The binder covers a largely helical face of its target, a DUF1772-domain-containing protein from leotiomyceta. In the starting complex, this 64-residue minibinder stretches from the target's nonpolar N-terminal helix, past a charged patch, to a pocket that holds the binder's last residue. All structures and outcomes here are computed, with effects on binding inferred from models of the complex and not from measurement.

Target: MDSTTRVIQAIGLTSSIFLAGANIGASHLTVPLLYQQPISINTAFFKDFYIRGAVTLVPLSIVSASASAFAAYLVPSQRTIWVAAAVTTISQIPWTGLVMMGTNNRLNAIAASKVELEKASKEEVVDLLKRWRWMNIVRGSLALVGGLTAVWAAMSE

Starting binder: LALAIALYNNLSPKDREAYLIFISIVFKAIAYSEKMMDKVDKDDADGGEDAEKEKNKIADSLIW

Backbone model:
């Protein structure tokens, strides 16, 4: 197997595992720390946290799925496994757009507007954060399964 | 460092090449990520209503 194919496989599998760690770590370590904070603080924190995640992890998810899809092209004998890895990893995007976007939009709207902040209650914000946490665990698990599928393909070569 | 060099010396020439290329890409990705975070940090430090509007645009345009 040539060096180019090895590098593409390595990018696909390691970036998908990193995405899993970043997302699951955010849900286990970071988000629950916000529940007890005043809503002026925890919604502002979430907005900043969201922007940092978006500018780093969204591009990485595209790179990861693209690398695993390219590995499927480069290794015809393992095409099905690498396609499964790519599809599972890219599933984060429709999960975010279909499942998480409403919660993201409400949390970011509260952070961006004094009017919405005054309308919001602690109970609403904590419910939104708890929903986001769970949905983000699922998102991170998609990347984990995609990454482990890619690891299994690489180990089976 | 010494252990990493010893492991590298046990790889085939093709595996050495792939390993070096991959490590280079990882460090370049880290450097790029740091540059992007510096941009985010600089916008926050500038503050004000214009910085807040820019952050709102980013939040609306990127879906995470």
């Amino acid at each position: 197997m040539d060096s180019t194919t090895r590098v593409i496989q390595a990018i696909g599998l390691t970036s998908s595992i990193f995405l899993a760690g970043a997302n699951i770590g955010a849900s286990h370590l970071t988000v629950p720390l916000l529940y007890q904070q005043p809503i002026s603080i925890n919604t502002a924190f979430f907005k900043d946290f969201y922007i940092r995640g978006a500018v780093t992890l969204v591009p990485l998810s595209i790179v990861s799925a693209s690398a695993s899809a390219f590995a499927a092209y480069l290794v015809p004998s393992q095409r099905t496994i690498w396609v499964a890895a790519a599809v599972t990893t890219i599933s984060q995007i429709p999960w975010t757009g279909l499942v998480m976007m409403g919660t993201n939009n409400r949390l970011n709207a509260i952070a961006a507007s004094k009017v919405e902040l005054e309308k919001a209650s602690k109970e609403e914000v904590v419910d939104l954060l708890k929903r986001w946490r769970w949905m983000n665990i699922v998102r991170g698990s998609l990347a984990l399964v995609g990454g482990l599928t890619a690891v299994w393909a690489a180990m089976s070569e | 460092l010494a252990l990493a060099i010893a492991l590298y010396n046990n790889l085939s020439p093709k595996d050495r090449e792939a390993y070096l290329i991959f490590i280079s890409i990882v460090f370049k990705a880290i450097a790029y990520s740091e540059k992007m975070m510096d941009k985010v940090d600089k916008d926050d430090a500038d503050g004000g209503e214009d910085a807040e509007k820019e952050k709102n645009k980013i939040a609306d345009s990127l879906i995470w």

Every mutation is in the binder. Each mutant is compared with the parent, the best design up to that point.

## Mutant 1: E17Q and F22L

Both positions lie in binder helix 2, where E17 hydrogen-bonds to target S3 and F22 rests against target A10, I11 and T14. The mutant underperforms in silico. It cannot be placed reliably on the target, so its contacts are unknown, and this pair alone cannot separate the lost charge from the lost ring.

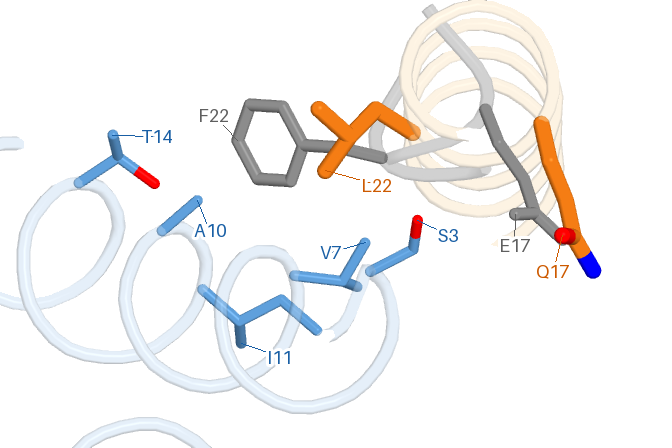
E17Q and F22L near target S3, V7, A10, I11 and T14, with old side chains gray, new ones orange and target residues blue. Here and below, any dashes link polar atoms that lie close in one sampled model; the text counts only contacts that most of the models share.

## Mutant 2: K14E and N56D

K14, in helix 2, hydrogen-bonds through its backbone to target S3, while N56, in helix 3, hydrogen-bonds to target K47. The prediction puts this mutant level with the parent. E14 keeps the backbone bond, which needs no particular side chain, and D56 forms a salt bridge with K47.

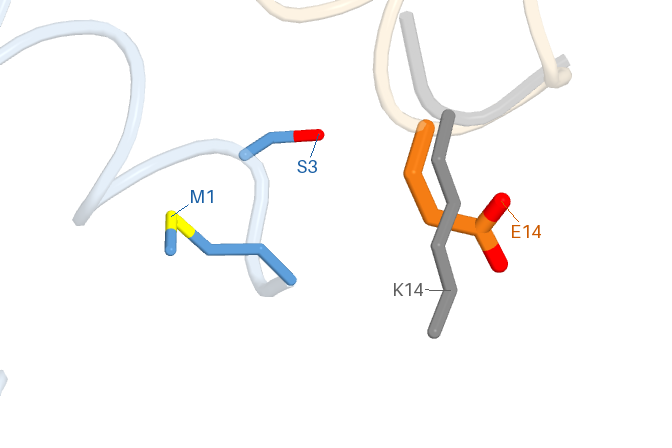
K14E beside target M1 and S3.

## Mutant 3: N56D

Alone, N56D places a negative charge on the side chain that hydrogen-bonds to target K47. Performance in silico is essentially unchanged. The salt bridge forms again, but it replaces an existing polar contact, which may explain why it adds so little.

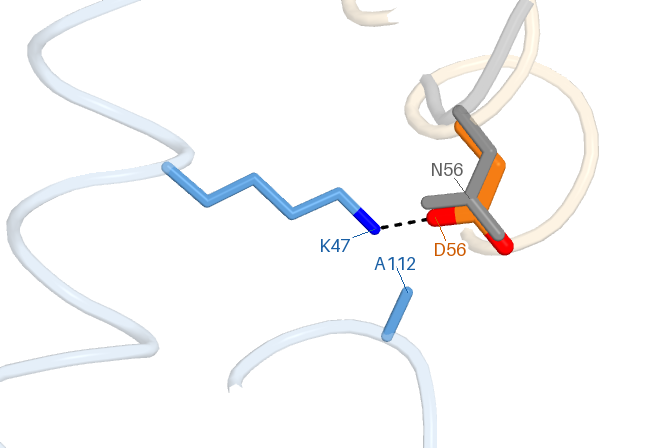
N56D with target K47 and A112.

## Mutant 4: F22L

This mutation removes the ring that lies against target A10, I11 and T14, leaving E17 intact. It comes out behind in the prediction, with no dependable binding mode. F22L is therefore enough to cause a setback like that of mutant 1. Leucine is also hydrophobic, but probably covers this surface less well than a broad, flat ring.

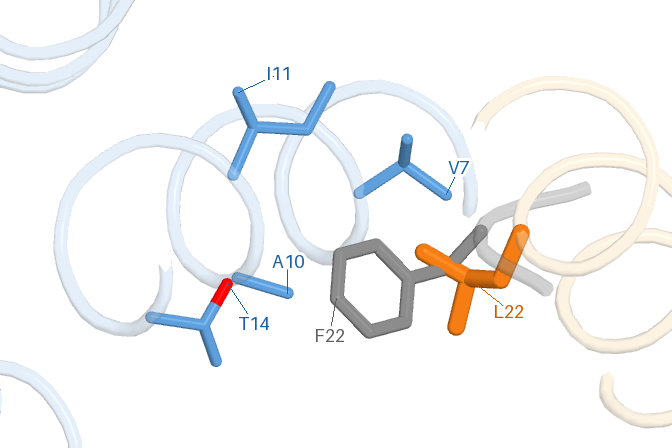
F22L facing target V7, A10, I11 and T14.

## Mutant 5: L62K

L62, in the binder's C-terminal loop, touches target A54 and V55 and makes a backbone hydrogen bond to target Y50. The mutant ties with the parent in silico. K62 keeps that bond and now lies against target M101 and N105. Binder A59 gains contact with target K47 and N108, and binder I63 adds a backbone bond to Y50. The tail seems able to rearrange and offset what it loses.

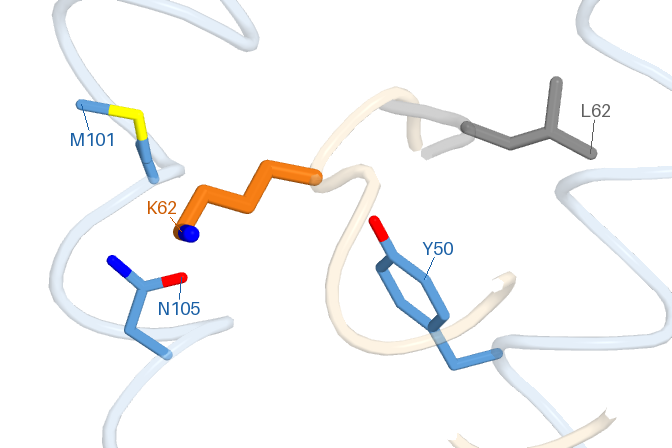
L62K with target Y50, M101 and N105, the old binder overlaid on the new pose.

## Mutant 6: A18G and D41Q

In helix 2, A18 touches target S3 and R6, and D41 forms a salt bridge with target R52. The pair falls behind the parent in the prediction, and its placement is uncertain. Glycine removes a methyl group and tends to loosen helices, while glutamine gives up the charge. Either could contribute.

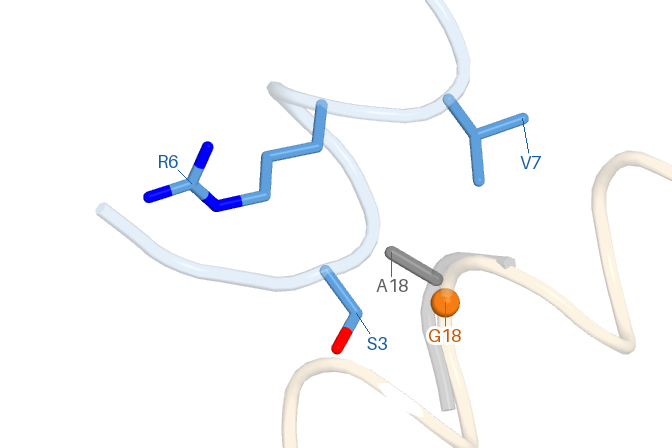
A18G near target S3, R6 and V7.

## Mutant 7: F22W and W64L

F22 covers target A10, I11 and T14. The terminal W64 fills a pocket lined by target F49, Y50, G53, A54, L57, V58, W132 and R139. It also hydrogen-bonds to target N23 and, through backbone bonds, to Y50, N104 and R139. In silico, this mutant underperforms and yields no trustworthy complex. Leucine may underfill the pocket, or tryptophan may crowd position 22, but the two effects are not separated.

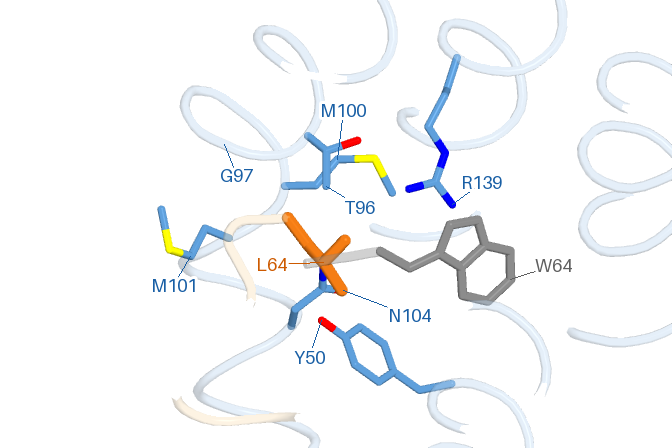
W64L overlaid on the earlier pose, among target Y50, T96, G97, M100, M101, N104 and R139.

## Mutant 8: Y32W

Y32, midway along helix 2, has no consistent contact with the target. The mutant outperforms the parent in silico. W32 reaches target T56 and P59, so the larger ring probably bridges a gap that tyrosine leaves open, burying more nonpolar surface. Y32W is carried forward into the new parent.

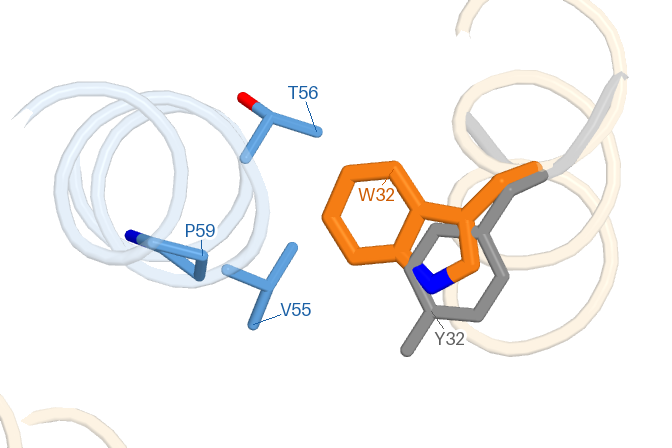
Y32W beside target V55, T56 and P59.

## Mutant 9: K14E

With W32 in place, K14E reverses the charge of a residue whose backbone bonds to target S3. The result is a draw in the prediction. The backbone bond survives, as in mutant 2, suggesting that the side chain contributes little.

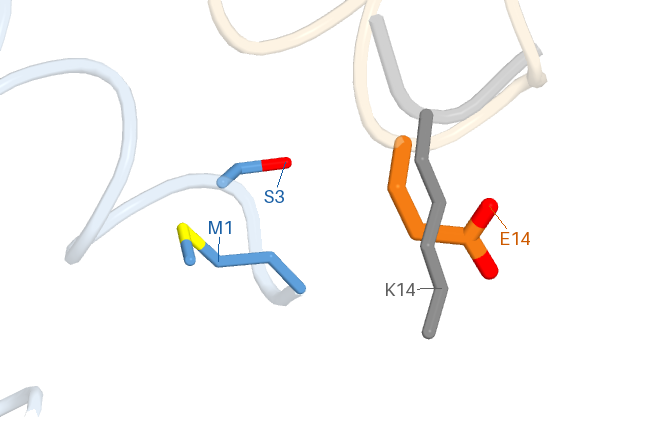
K14E near target M1 and S3.

## Mutant 10: M37P and D44N

M37 leans against target R52. Further along helix 2, D44 forms a salt bridge with R52 but also sits near the like-charged target D48. This mutant comes out far behind in the prediction, with no credible placement. Proline lacks a backbone NH and may distort the middle of this long helix. D44N also removes a charge, so proline cannot be assigned the whole loss.

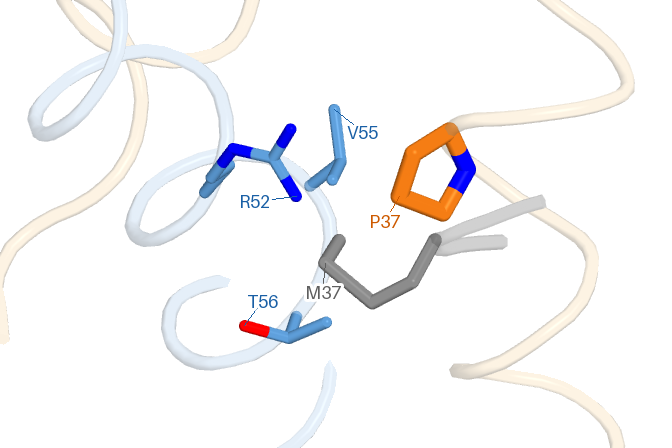
M37P overlaid on the earlier pose, with target R52, V55 and T56.

## Mutant 11: D41N

D41N neutralizes an aspartate paired with target R52. The mutant neither gains nor loses appreciably in silico. N41 hydrogen-bonds to target D48 instead, and the binder shifts. Binder L3 meets target V151 and M155, and binder L11 meets target R6. The hydrogen bonds from binder K14 and E17 to target S3 disappear, as does the salt bridge from binder D15 to target R6. The D41 salt bridge thus appears replaceable.

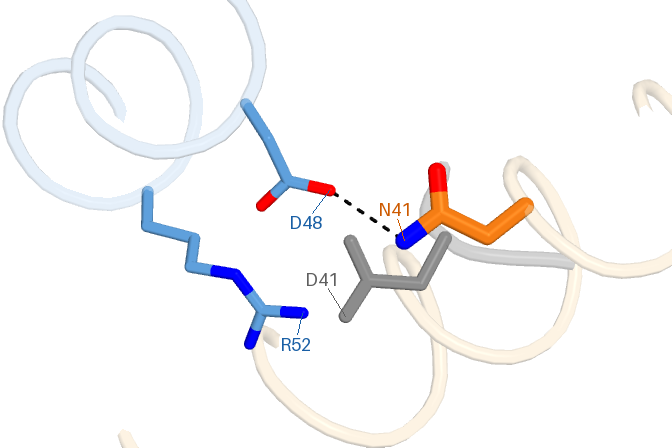
D41N with target D48 and R52, the old binder overlaid on the new pose.

## Mutant 12: D15N and Y19F

Near the start of helix 2, D15 pairs with target R6, while Y19 has no persistent target contact. The mutant comes out far ahead in the prediction.

The binder changes position, bringing N15 against target L74 and F19 against target F70. Binder K14 and E17 let go of target S3, while L7, in binder helix 1, touches target T4 and V7 and makes a backbone hydrogen bond to T4. Removing a charge and a hydroxyl plausibly suits this hydrophobic patch, since both groups are costly to bury. Neither mutation is tested alone, so they share the credit. Both join W32 in the new parent.

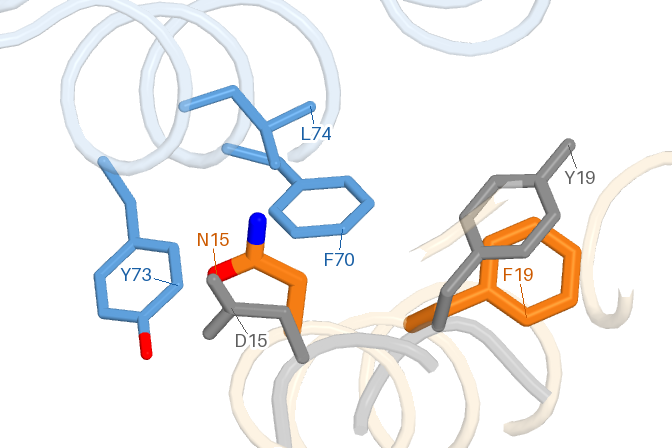
D15N and Y19F with target F70, Y73 and L74, the old binder overlaid on the new pose.

## Mutant 13: A18P

In this parent, A18 sits against target F70 and Y73. Proline leaves the predicted standing about the same. P18 keeps these contacts, while binder F19 picks up target T4 and binder F22 picks up target I11. Proline may be tolerated because it is compact and nonpolar and lies near the start of the helix.

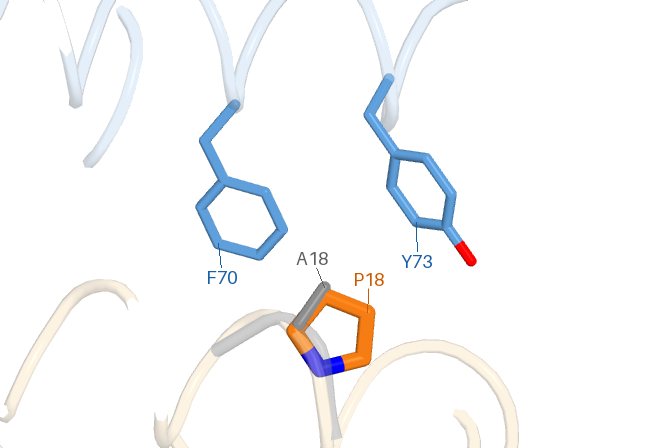
A18P against target F70 and Y73.

## Mutant 14: K14E

K14 now only grazes target Y73. Reversing its charge again makes little difference in silico. E14 is just as peripheral, which probably explains the tolerance. Elsewhere, binder N15 and F19 gain contact with target Y73 and T4, respectively, and binder L62 loses target V55.

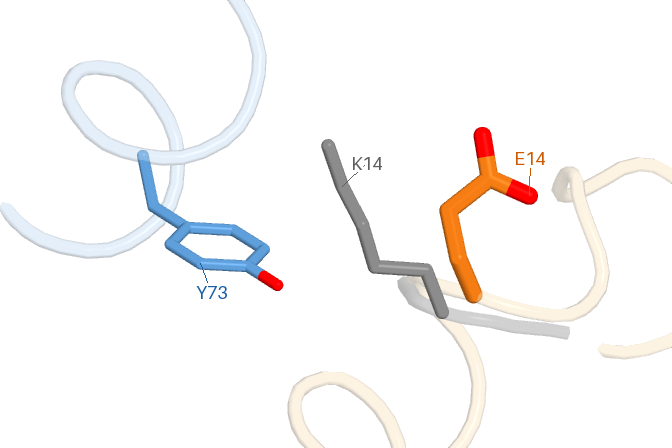
K14E beside target Y73.

## Mutant 15: L3F

L3, in helix 1, makes no lasting contact with the target. The mutant keeps pace with the parent in the prediction. F3 does reach target V7, but this added contact at the edge of the interface may be too small to matter.

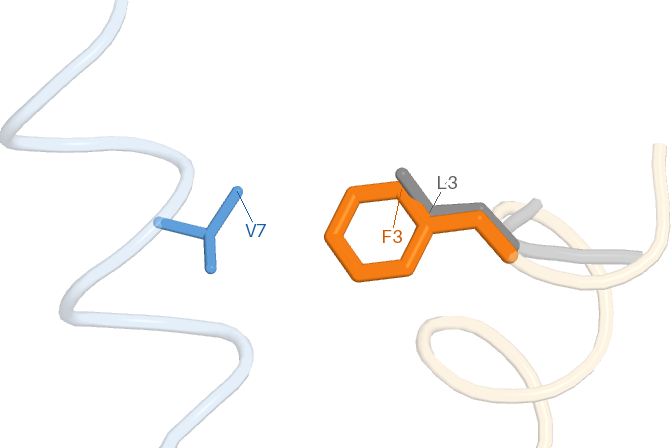
L3F near target V7.

## Mutant 16: F19L and A59L

F19 rests on target F70, and A59, in helix 3, touches target I51. Together the mutations underperform in silico. L19 still meets F70, and L59 spreads across target K47, Y50, I51 and N108. Binder F22 and M37 gain target I11 and R52, respectively, but binder N56 loses target A112 and binder I58 loses target I51. The bulkier L59 may displace helix 3, or L19 may fit F70 less well than a ring. The contacts do not settle which.

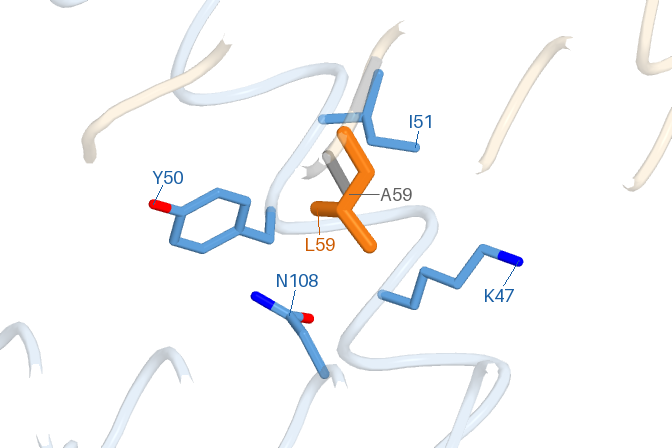
A59L among target K47, Y50, I51 and N108.

## What this target wants

The best design is mutant 12, which carries D15N, Y19F and Y32W and far outperforms the starting binder in silico, with a confidently modelled interface.

Final binder: LALAIALYNNLSPKNREAFLIFISIVFKAIAWSEKMMDKVDKDDADGGEDAEKEKNKIADSLIW

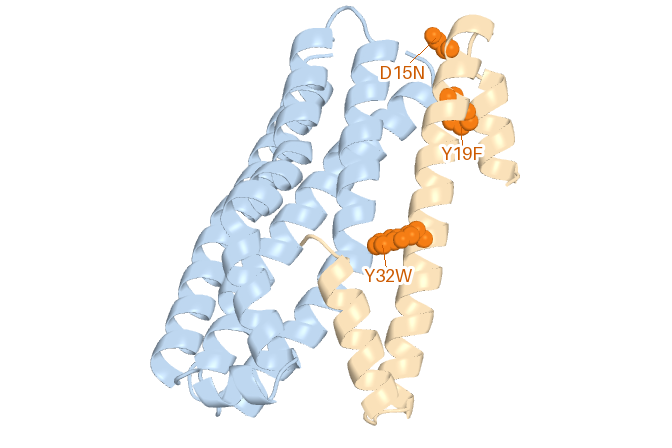
The whole final complex, with the target pale blue, the binder pale orange and side chains that differ from the start as orange spheres.

The predictions favor a long hydrophobic face on binder helix 2. Neutral N15, small A18 and aromatic F19 cover target F70, Y73 and L74. Binder F22 now sits among target I8, S66, A67 and F70, and binder W32 covers target V55 and P59. Binder V26, A29, M36, M37 and V40 fill out the stripe from target V63 to I51.

At one end, binder L7 and N10 hold the target's N-terminal helix around T4. At the other, binder W64 fills the pocket around target Y50, W132 and R139, arguing for a large aromatic residue there, although it is never changed alone. Between them, binder D41 and D44 pair with target R52, binder E52 with target K47, and binder K55 with target D48. The charge changes tested singly, at binder positions 14, 41, 56 and 62, have little predicted effect.

The clearest thing to avoid is leucine in place of binder F22, which loses on its own in the starting design. On evidence from paired mutations only, the predictions also caution against proline at binder position 37, glycine at 18, tryptophan at 22, and leucine at 19, 59 or 64.